User: The target is a haloacid dehalogenase from Xylariales: MSSQIGSPRPTQAATVTQQQQQQQQQRRVKAVFFDFMGTCLDWHSSVVRALPQAIPEPIRSAMALDWRQAFFEDIQFRSFQNMPQLDIDAAHRWALLRVLENETYKDHAHRFFRQGCAHANGDGGDFCCVNPAFEDAVRSWHSMSAWPDVLPALRALRETDPELELFVLANGTTRLQLDLARSSGLGEVFAMLFSSELLGVHKPAPDSYGKALGLVRAGPESAVMVAAHAYDTRAARALGFSTVYVHRWTDDRKEDMEAVRRENDCFLGEGGMRGLVGAIESLCRA

The starting design is a 64-residue minibinder: MMTLKDFVEMFKKMLKKEKPEESKFIGFVFRLRRKAKKTLSKEEYKKFIDLMSILVSIAEAEER

Modelled complex:
Amino acid sequence: MSSQIGSPRPTQAATVTQQQQQQQQQRRVKAVFFDFMGTCLDWHSSVVRALPQAIPEPIRSAMALDWRQAFFEDIQFRSFQNMPQLDIDAAHRWALLRVLENETYKDHAHRFFRQGCAHANGDGGDFCCVNPAFEDAVRSWHSMSAWPDVLPALRALRETDPELELFVLANGTTRLQLDLARSSGLGEVFAMLFSSELLGVHKPAPDSYGKALGLVRAGPESAVMVAAHAYDTRAARALGFSTVYVHRWTDDRKEDMEAVRRENDCFLGEGGMRGLVGAIESLCRA
Amino acid sequence: MMTLKDFVEMFKKMLKKEKPEESKFIGFVFRLRRKAKKTLSKEEYKKFIDLMSILVSIAEAEER
């Protein structure tokens, strides 16, 4: 059973060239992956709302920012030590404790602990067991509002290109992503929520992005990573993704924005995700 | 006067007795770290915090 019969040379050559030109003209974005917390979700406002209301709002804002920073520092430490990441809720609990140890918050820390608890007998303080305010604050990371620009932009993107698939690619548990999708109202626009728990690997490890690509049967040349964190866009870019950086005042506060602007294919600044459709269209033509 | 070693040993002892997610364990850790912050140098306190993180990870691995 030989397959050598009947290969017309000129027709095949013209067909191959025509297909190459069509592939070049049809080289489109097929999959867009979104970081979730910060990028799509206004975690700061939600956390501030969940902190004890007896604490003045400017102080609650500072606590929330310090809490997010302490959380990332633990992640970086564990990565540096080649240690497993903590469960996401545990990571937030430890980070909150670190915030409460800051002398800046000394007049407010008591609001997170039970009073008159026998377990602190002999220790000379009111800091016994953590109380419901502590746990409610930790739980609040599971309930977030989207930035107001996000849902309109995602809907517009899907309307512009109905074949385009949108995905979450986020560190944390699958339970967290499900809670966030429900609380934010964004679940309807995403085809899949990829958590680091589901993938078995955390960003920025290359396998995070590679496994997600494989599962959706996309190549990096047809994929975009959208994030408000430079470590994320850099890692995706290293695998060949196109990248859209979205600046959020709450995230990447120590990053060099000139470098970030230069290294990403698109930079969405003051307008937030209002520029998303334009950014994706520009990448489709590249 | 308590040393870095003393603080580490106190934490290890409590970690064997209590689950890290329990409200009284979290409270104990907070009190211990505040005492350590007032007692230890900045450098030793940083080492204590780092050692605590390592010990928690070892304990979780042993439960698995």

Where do they meet?

Reply: The binder's second helix lies along target residues W94, L97, E101, F127 and V130, and its third reaches F77, R78 and M83. Positions up to 64 here belong to the binder, and higher numbers to the target. All structures and binding outcomes are computed predictions, not measurements.

User: With the starting design as the baseline, what does R33N/M52Q do?

Reply: The modelled interface improves greatly, and this mutant becomes the baseline. In the second helix, R33 forms a salt bridge with E101 but sits near the positive R98. N33 hydrogen-bonds to E101 without that repulsion. In the third helix, M52 only grazes W94, whereas Q52 hydrogen-bonds to R98. Neutral amides seem to suit this mixed-charge patch, though either mutation could account for the gain.

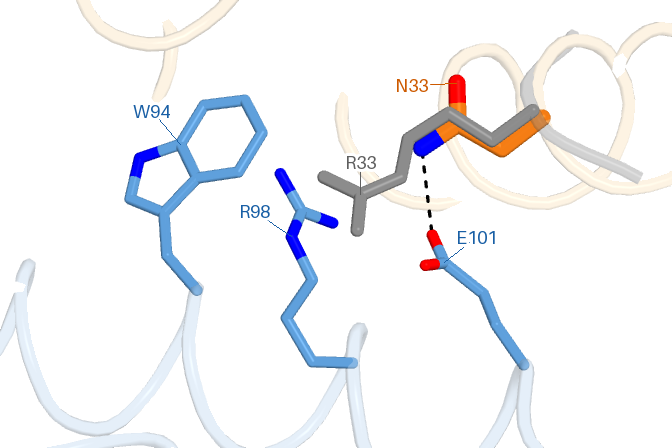
R33N beside target W94, R98 and E101, with the old side chain gray, the new one orange and the target's residues blue. The close-ups each come from a single predicted structure, whose polar contacts are dashed; the text follows the consensus of the predictions, so the two can differ.

User: What about F30R/N33Q?

Reply: It ranks far lower. Baseline F30 nestles among L97, L100, E101, A109, F113 and F127, a largely hydrophobic pocket where a charge is probably costly. Q33 also lengthens the amide facing E101. The mutant cannot be placed reliably, so its contacts are unknown.

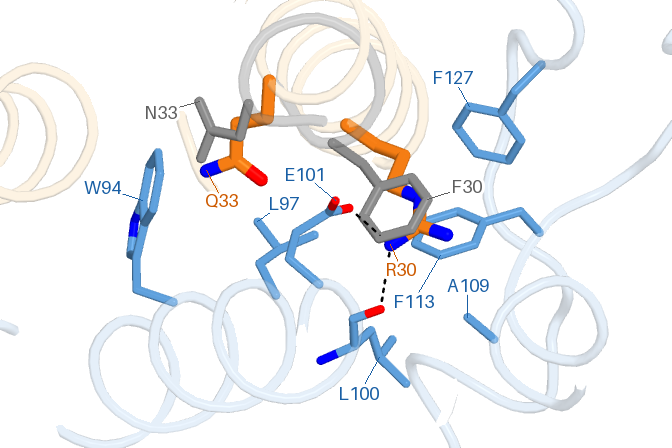
F30R/N33Q with target L97, L100, E101, F113 and F127.

User: How does S23T/S53D fare?

Reply: It is predicted to weaken binding sharply. In the second helix, T23 rests against V130 but loses serine's hydrogen bond to that residue's backbone. In the third, D53 keeps serine's contacts with F77 and R78 and adds a salt bridge to R98, but approaches the negative D74. Either the lost bond or the repulsion could contribute.

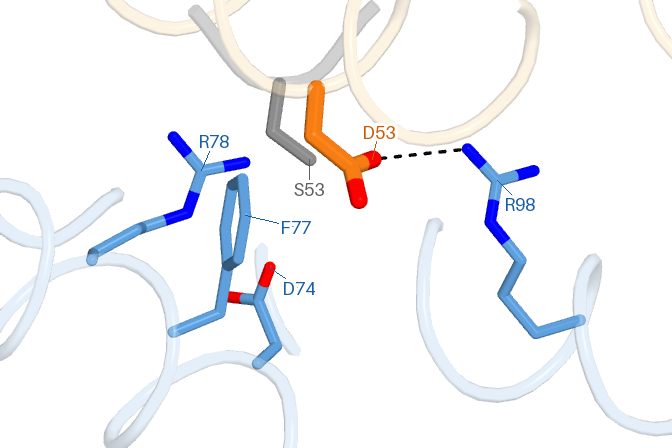
S53D among target D74, F77, R78 and R98.

User: And I26L/I54K?

Reply: The ranking is essentially unchanged, so the baseline stays. L26, in the second helix, keeps V130 and F134 while trading L97 for R93. K54, in the third, retains M83 but loses isoleucine's contact with F77. Both could be harmless, or their effects could cancel.

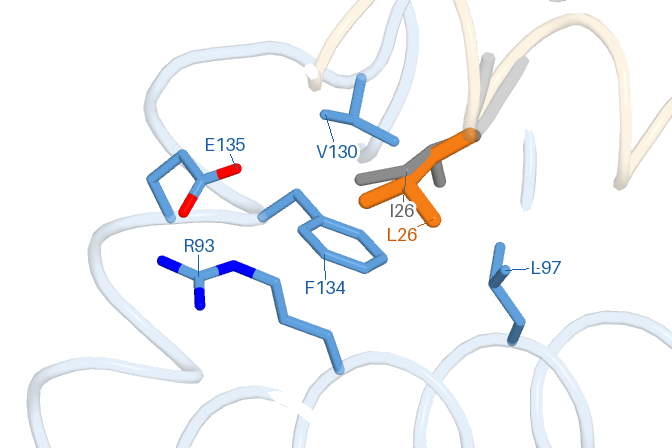
I26L near target R93, L97, V130 and F134.

User: What happens with F30L/N33I?

Reply: The modelled interface deteriorates badly. L30 reaches most of the phenylalanine's pocket but misses A109. I33 touches E101 yet cannot hydrogen-bond through its side chain, and K37 loses its bond to the E101 backbone. A looser pocket and lost polar pairing are both plausible causes.

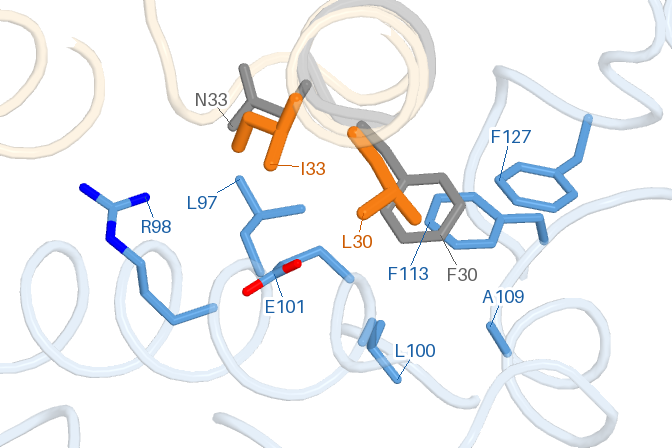
F30L/N33I with target L97, E101, A109, F113 and F127.

User: What does F30E/R31H give?

Reply: A far lower ranking, with no trustworthy bound arrangement. Baseline R31 lies against F127, bonds to the backbone of F127 and C128, and forms a salt bridge with D123. Histidine is shorter and mostly neutral, so may not do the same. E30 would bring a negative charge into the hydrophobic pocket beside E101, which is probably unfavorable.

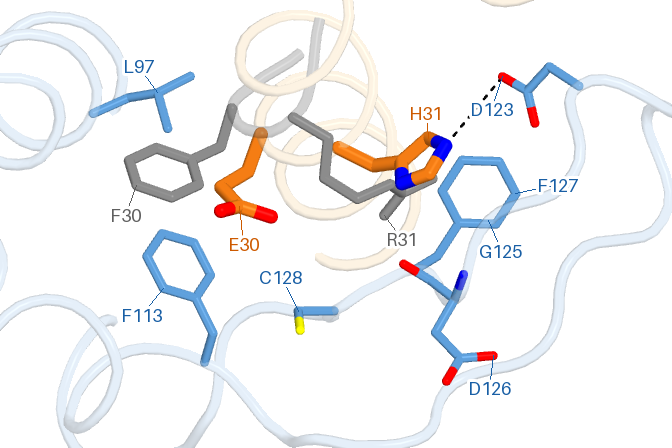
F30E/R31H near target L97, F113, D123, F127 and C128.

User: How about S23T/V56T?

Reply: This pair is predicted to weaken binding. T23 touches V130 and bonds to it backbone to backbone, while T56 keeps valine's contact with W94 using a more polar side chain. R31 loses its bond to C128 and R34 leaves F127. Both losses also accompany S23T/S53D, hinting that threonine's extra methyl shifts the second helix.

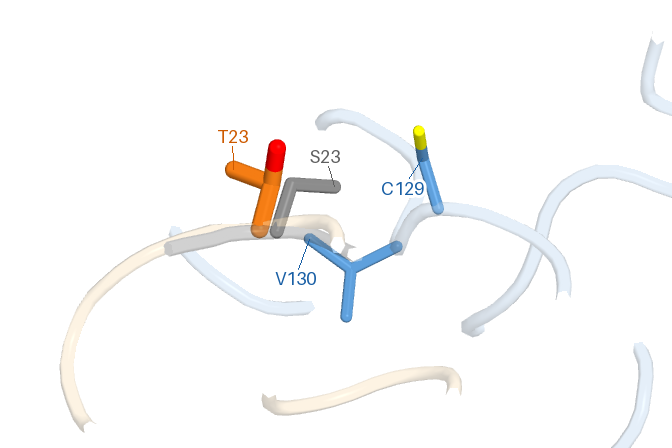
S23T beside target C129 and V130.

User: And K24E/S53D?

Reply: It ranks below the baseline. Reversing the charge at 24, in the second helix, exchanges contact with H119 for C129. D53 again pairs with R98 near D74, and here also hydrogen-bonds to W94. These additions bring no net benefit, though the cost cannot be assigned to either mutation.

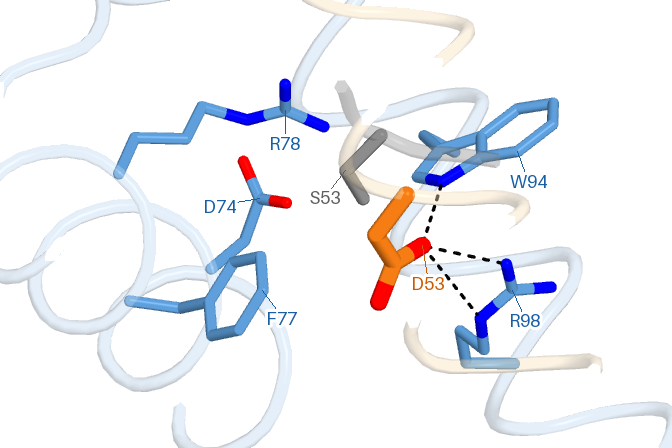
S53D with target D74, F77, R78, W94 and R98.

User: What is the outcome for F25H/Y45R?

Reply: The modelled interface deteriorates. H25 meets W94 as phenylalanine does, but with a smaller, more polar ring. In the third helix, Y45 hydrogen-bonds to E101, whereas R45 hardly reaches it despite the opposite charge. S23 and R31 also lose bonds to the backbone of V130 and F127 respectively, suggesting a wider shift.

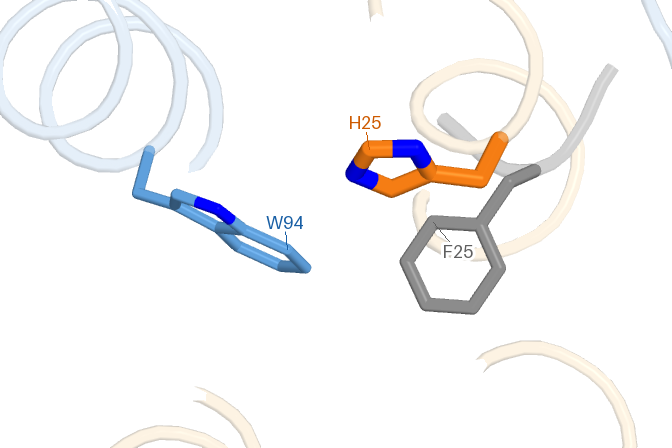
F25H beside target W94.

User: What about F25Y/N33L?

Reply: Predicted binding weakens. Y25 gives up the W94 contact and finds no lasting replacement. L33 touches L97, R98 and E101 but loses asparagine's hydrogen bond, while K37 switches from the E101 backbone to a salt bridge with its side chain. As with I33, a hydrocarbon may suit this polar spot poorly, though neither appears alone.

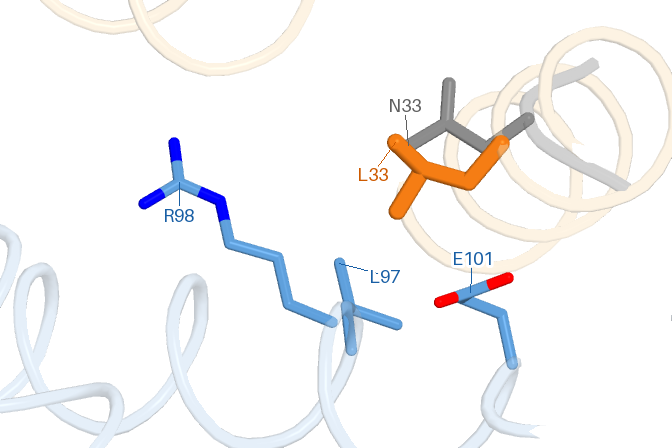
N33L against target L97, R98 and E101.

User: How does E21L/I26L do?

Reply: It ranks higher and becomes the new baseline. E21, in the loop before the second helix, has no persistent partner. L21 settles against L86, A90 and W94, and its backbone hydrogen-bonds to R93. L26 exchanges L97 for R93 and W94, keeping V130 and F134, while F11 and F25 leave W94. The leucines plausibly cover this hydrophobic surface better. Since I26L/I54K makes no difference, L21 may matter more, but neither mutation is isolated.

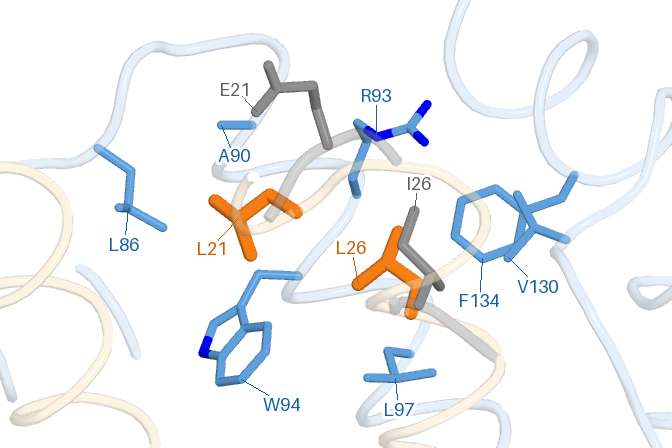
E21L/I26L with target L86, A90, R93, W94, V130 and F134.

User: What does D50E/S57T do?

Reply: The ranking holds steady, and the baseline stays. Both sit in the third helix. E50 touches F77 as aspartate does. T57 preserves serine's hydrogen bond to R78 and contact with M83, and adds P84, while S53 loses its backbone bond to R78. These conservative substitutions seem to be accommodated.

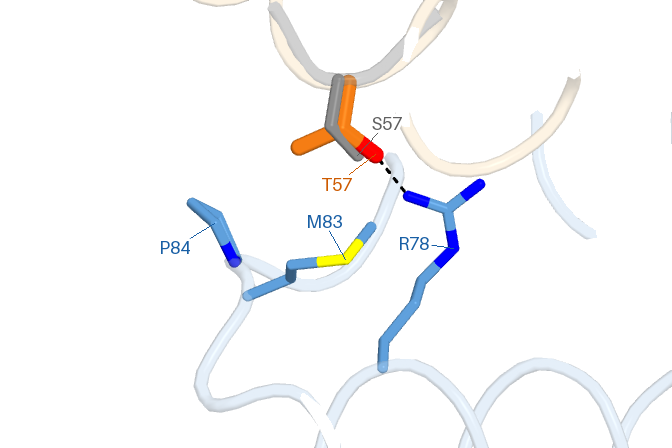
S57T near target R78, M83 and P84.

User: And D50K/S53D?

Reply: Predicted binding is about the same, so neither is kept. K50 still touches F77, suggesting that this contact does not depend on charge. D53 again gains R98 while sitting close to D74. Aspartate at 53 is therefore not always costly. The neighboring lysine might offset its charge, or the changed baseline might matter.

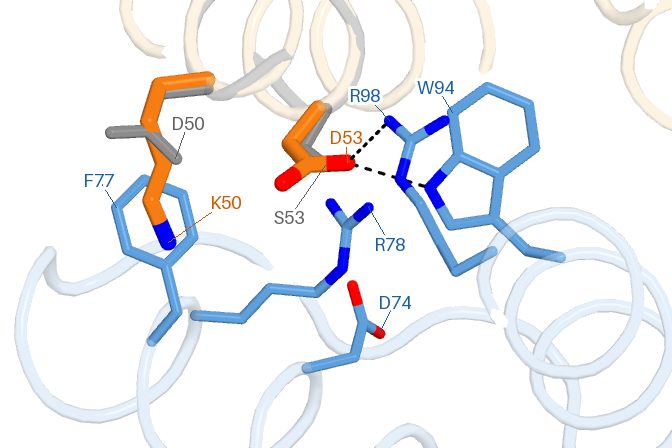
D50K/S53D with target D74, F77, R78, W94 and R98.

User: What happens with L21V/K35L?

Reply: The modelled interface deteriorates. The shorter V21 merely brushes A90 and R93, losing L86 and W94, and F11 and F25 return to W94. In the second helix, L35 loses lysine's salt bridge with D123 and makes no stable contact. Either loss could explain the decline.

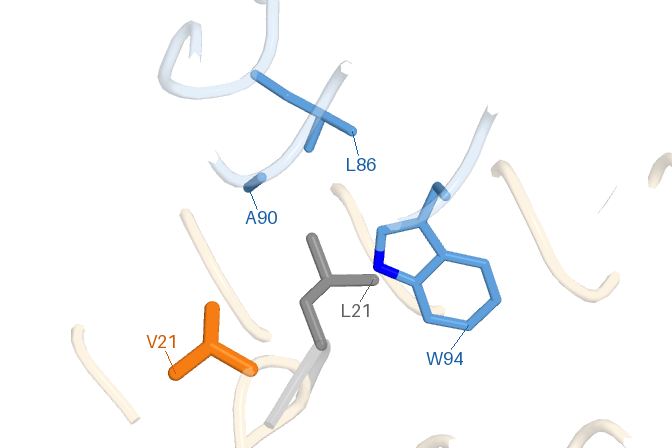
L21V near target L86, A90 and W94.

User: How about F30Y/D50N?

Reply: It ranks level with the baseline, which stays. Y30 keeps the pocket contacts apart from F127, and N50 still meets F77. Set beside the arginine, glutamate and leucine mutants, this suggests that an aromatic ring matters at 30 and that a hydroxyl can be accommodated.

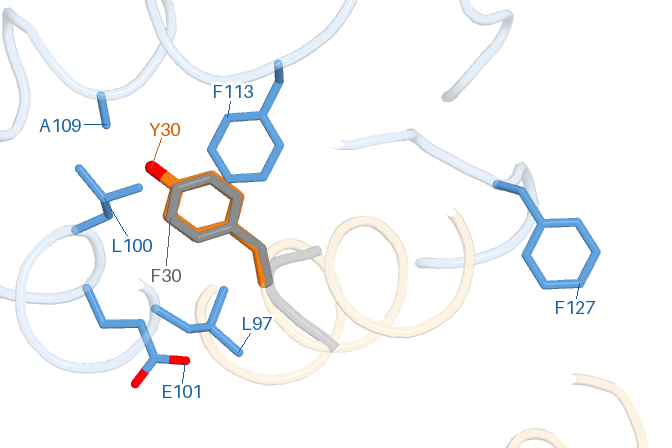
F30Y among target L97, L100, E101, A109, F113 and F127.

User: What about R31S/R34K?

Reply: The modelled interface is about as good, and the baseline stands. S31 loses arginine's close fit against A120 and F127 but keeps the hydrogen bond to the F127 backbone. K34 only skims the F127 that R34 lies against. Neither arginine appears essential, perhaps because the backbone bond survives.

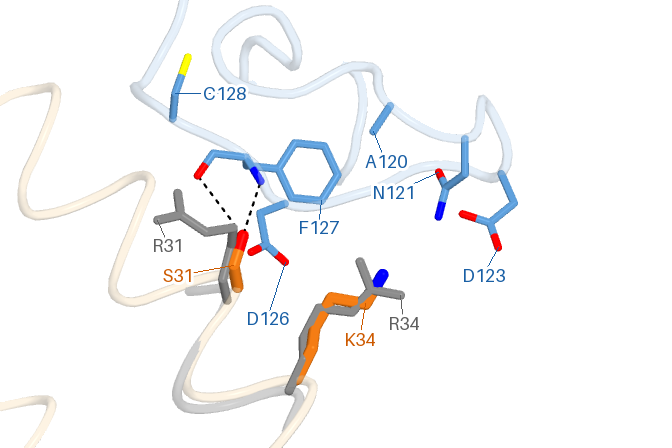
R31S/R34K near target A120, D123, F127 and C128.

User: And L21R/S57Q?

Reply: There is no clear change in ranking, so neither is adopted. R21 loses leucine's contacts and sits near the positive R93, while F11 and F25 return to W94. Q57 keeps R78 and M83 and adds P84. The contacts do not readily explain the tie. Q57 may compensate, or L21 may be dispensable, which would point to K35L in the L21V/K35L decline.

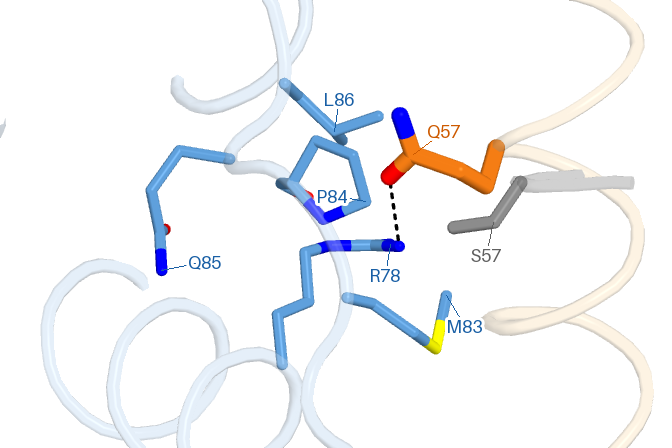
S57Q beside target R78, M83 and P84.

User: Which design is best overall?

Reply: The one carrying E21L/I26L/R33N/M52Q, which ranks far above the start and has a confidently predicted interface: MMTLKDFVEMFKKMLKKEKPLESKFLGFVFRLNRKAKKTLSKEEYKKFIDLQSILVSIAEAEER

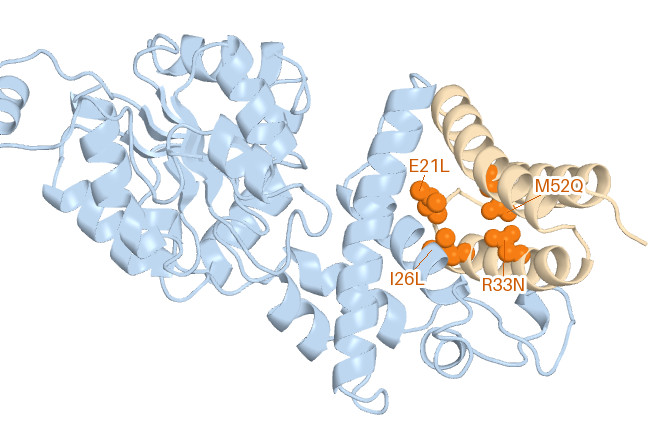
The final complex, with the target pale blue, the binder pale orange and side chains that differ from the start as orange spheres.

User: What does this target want from a binder?

Reply: The predictions favor an aromatic ring at binder position 30, phenylalanine or tyrosine, in the pocket around target L97, L100, A109 and F113. They also favor neutral hydrogen-bonding groups at the charged patch, with N33 facing E101 and Q52 facing R98, the pair that brings the largest gain. Leucines at 21 and 26 suit the surface around W94, although the arginine mutant leaves the need for L21 uncertain.

Around that core, the best-ranked design keeps S23 bonded to the V130 backbone, K35 paired with D123, Y45, and V56 against W94. Positions 31, 34, 50 and 57 look more permissive, with the tolerated replacements retaining the bond from 31 to F127, the contact from 50 to F77 and the bond from 57 to R78.

The predictions argue against a charge or leucine at 30, a hydrocarbon at 33, threonine at 23, and histidine or tyrosine at 25. Aspartate at 53 never improves the ranking despite its salt bridge. Because every mutation comes with a partner, these preferences remain inferences about individual positions.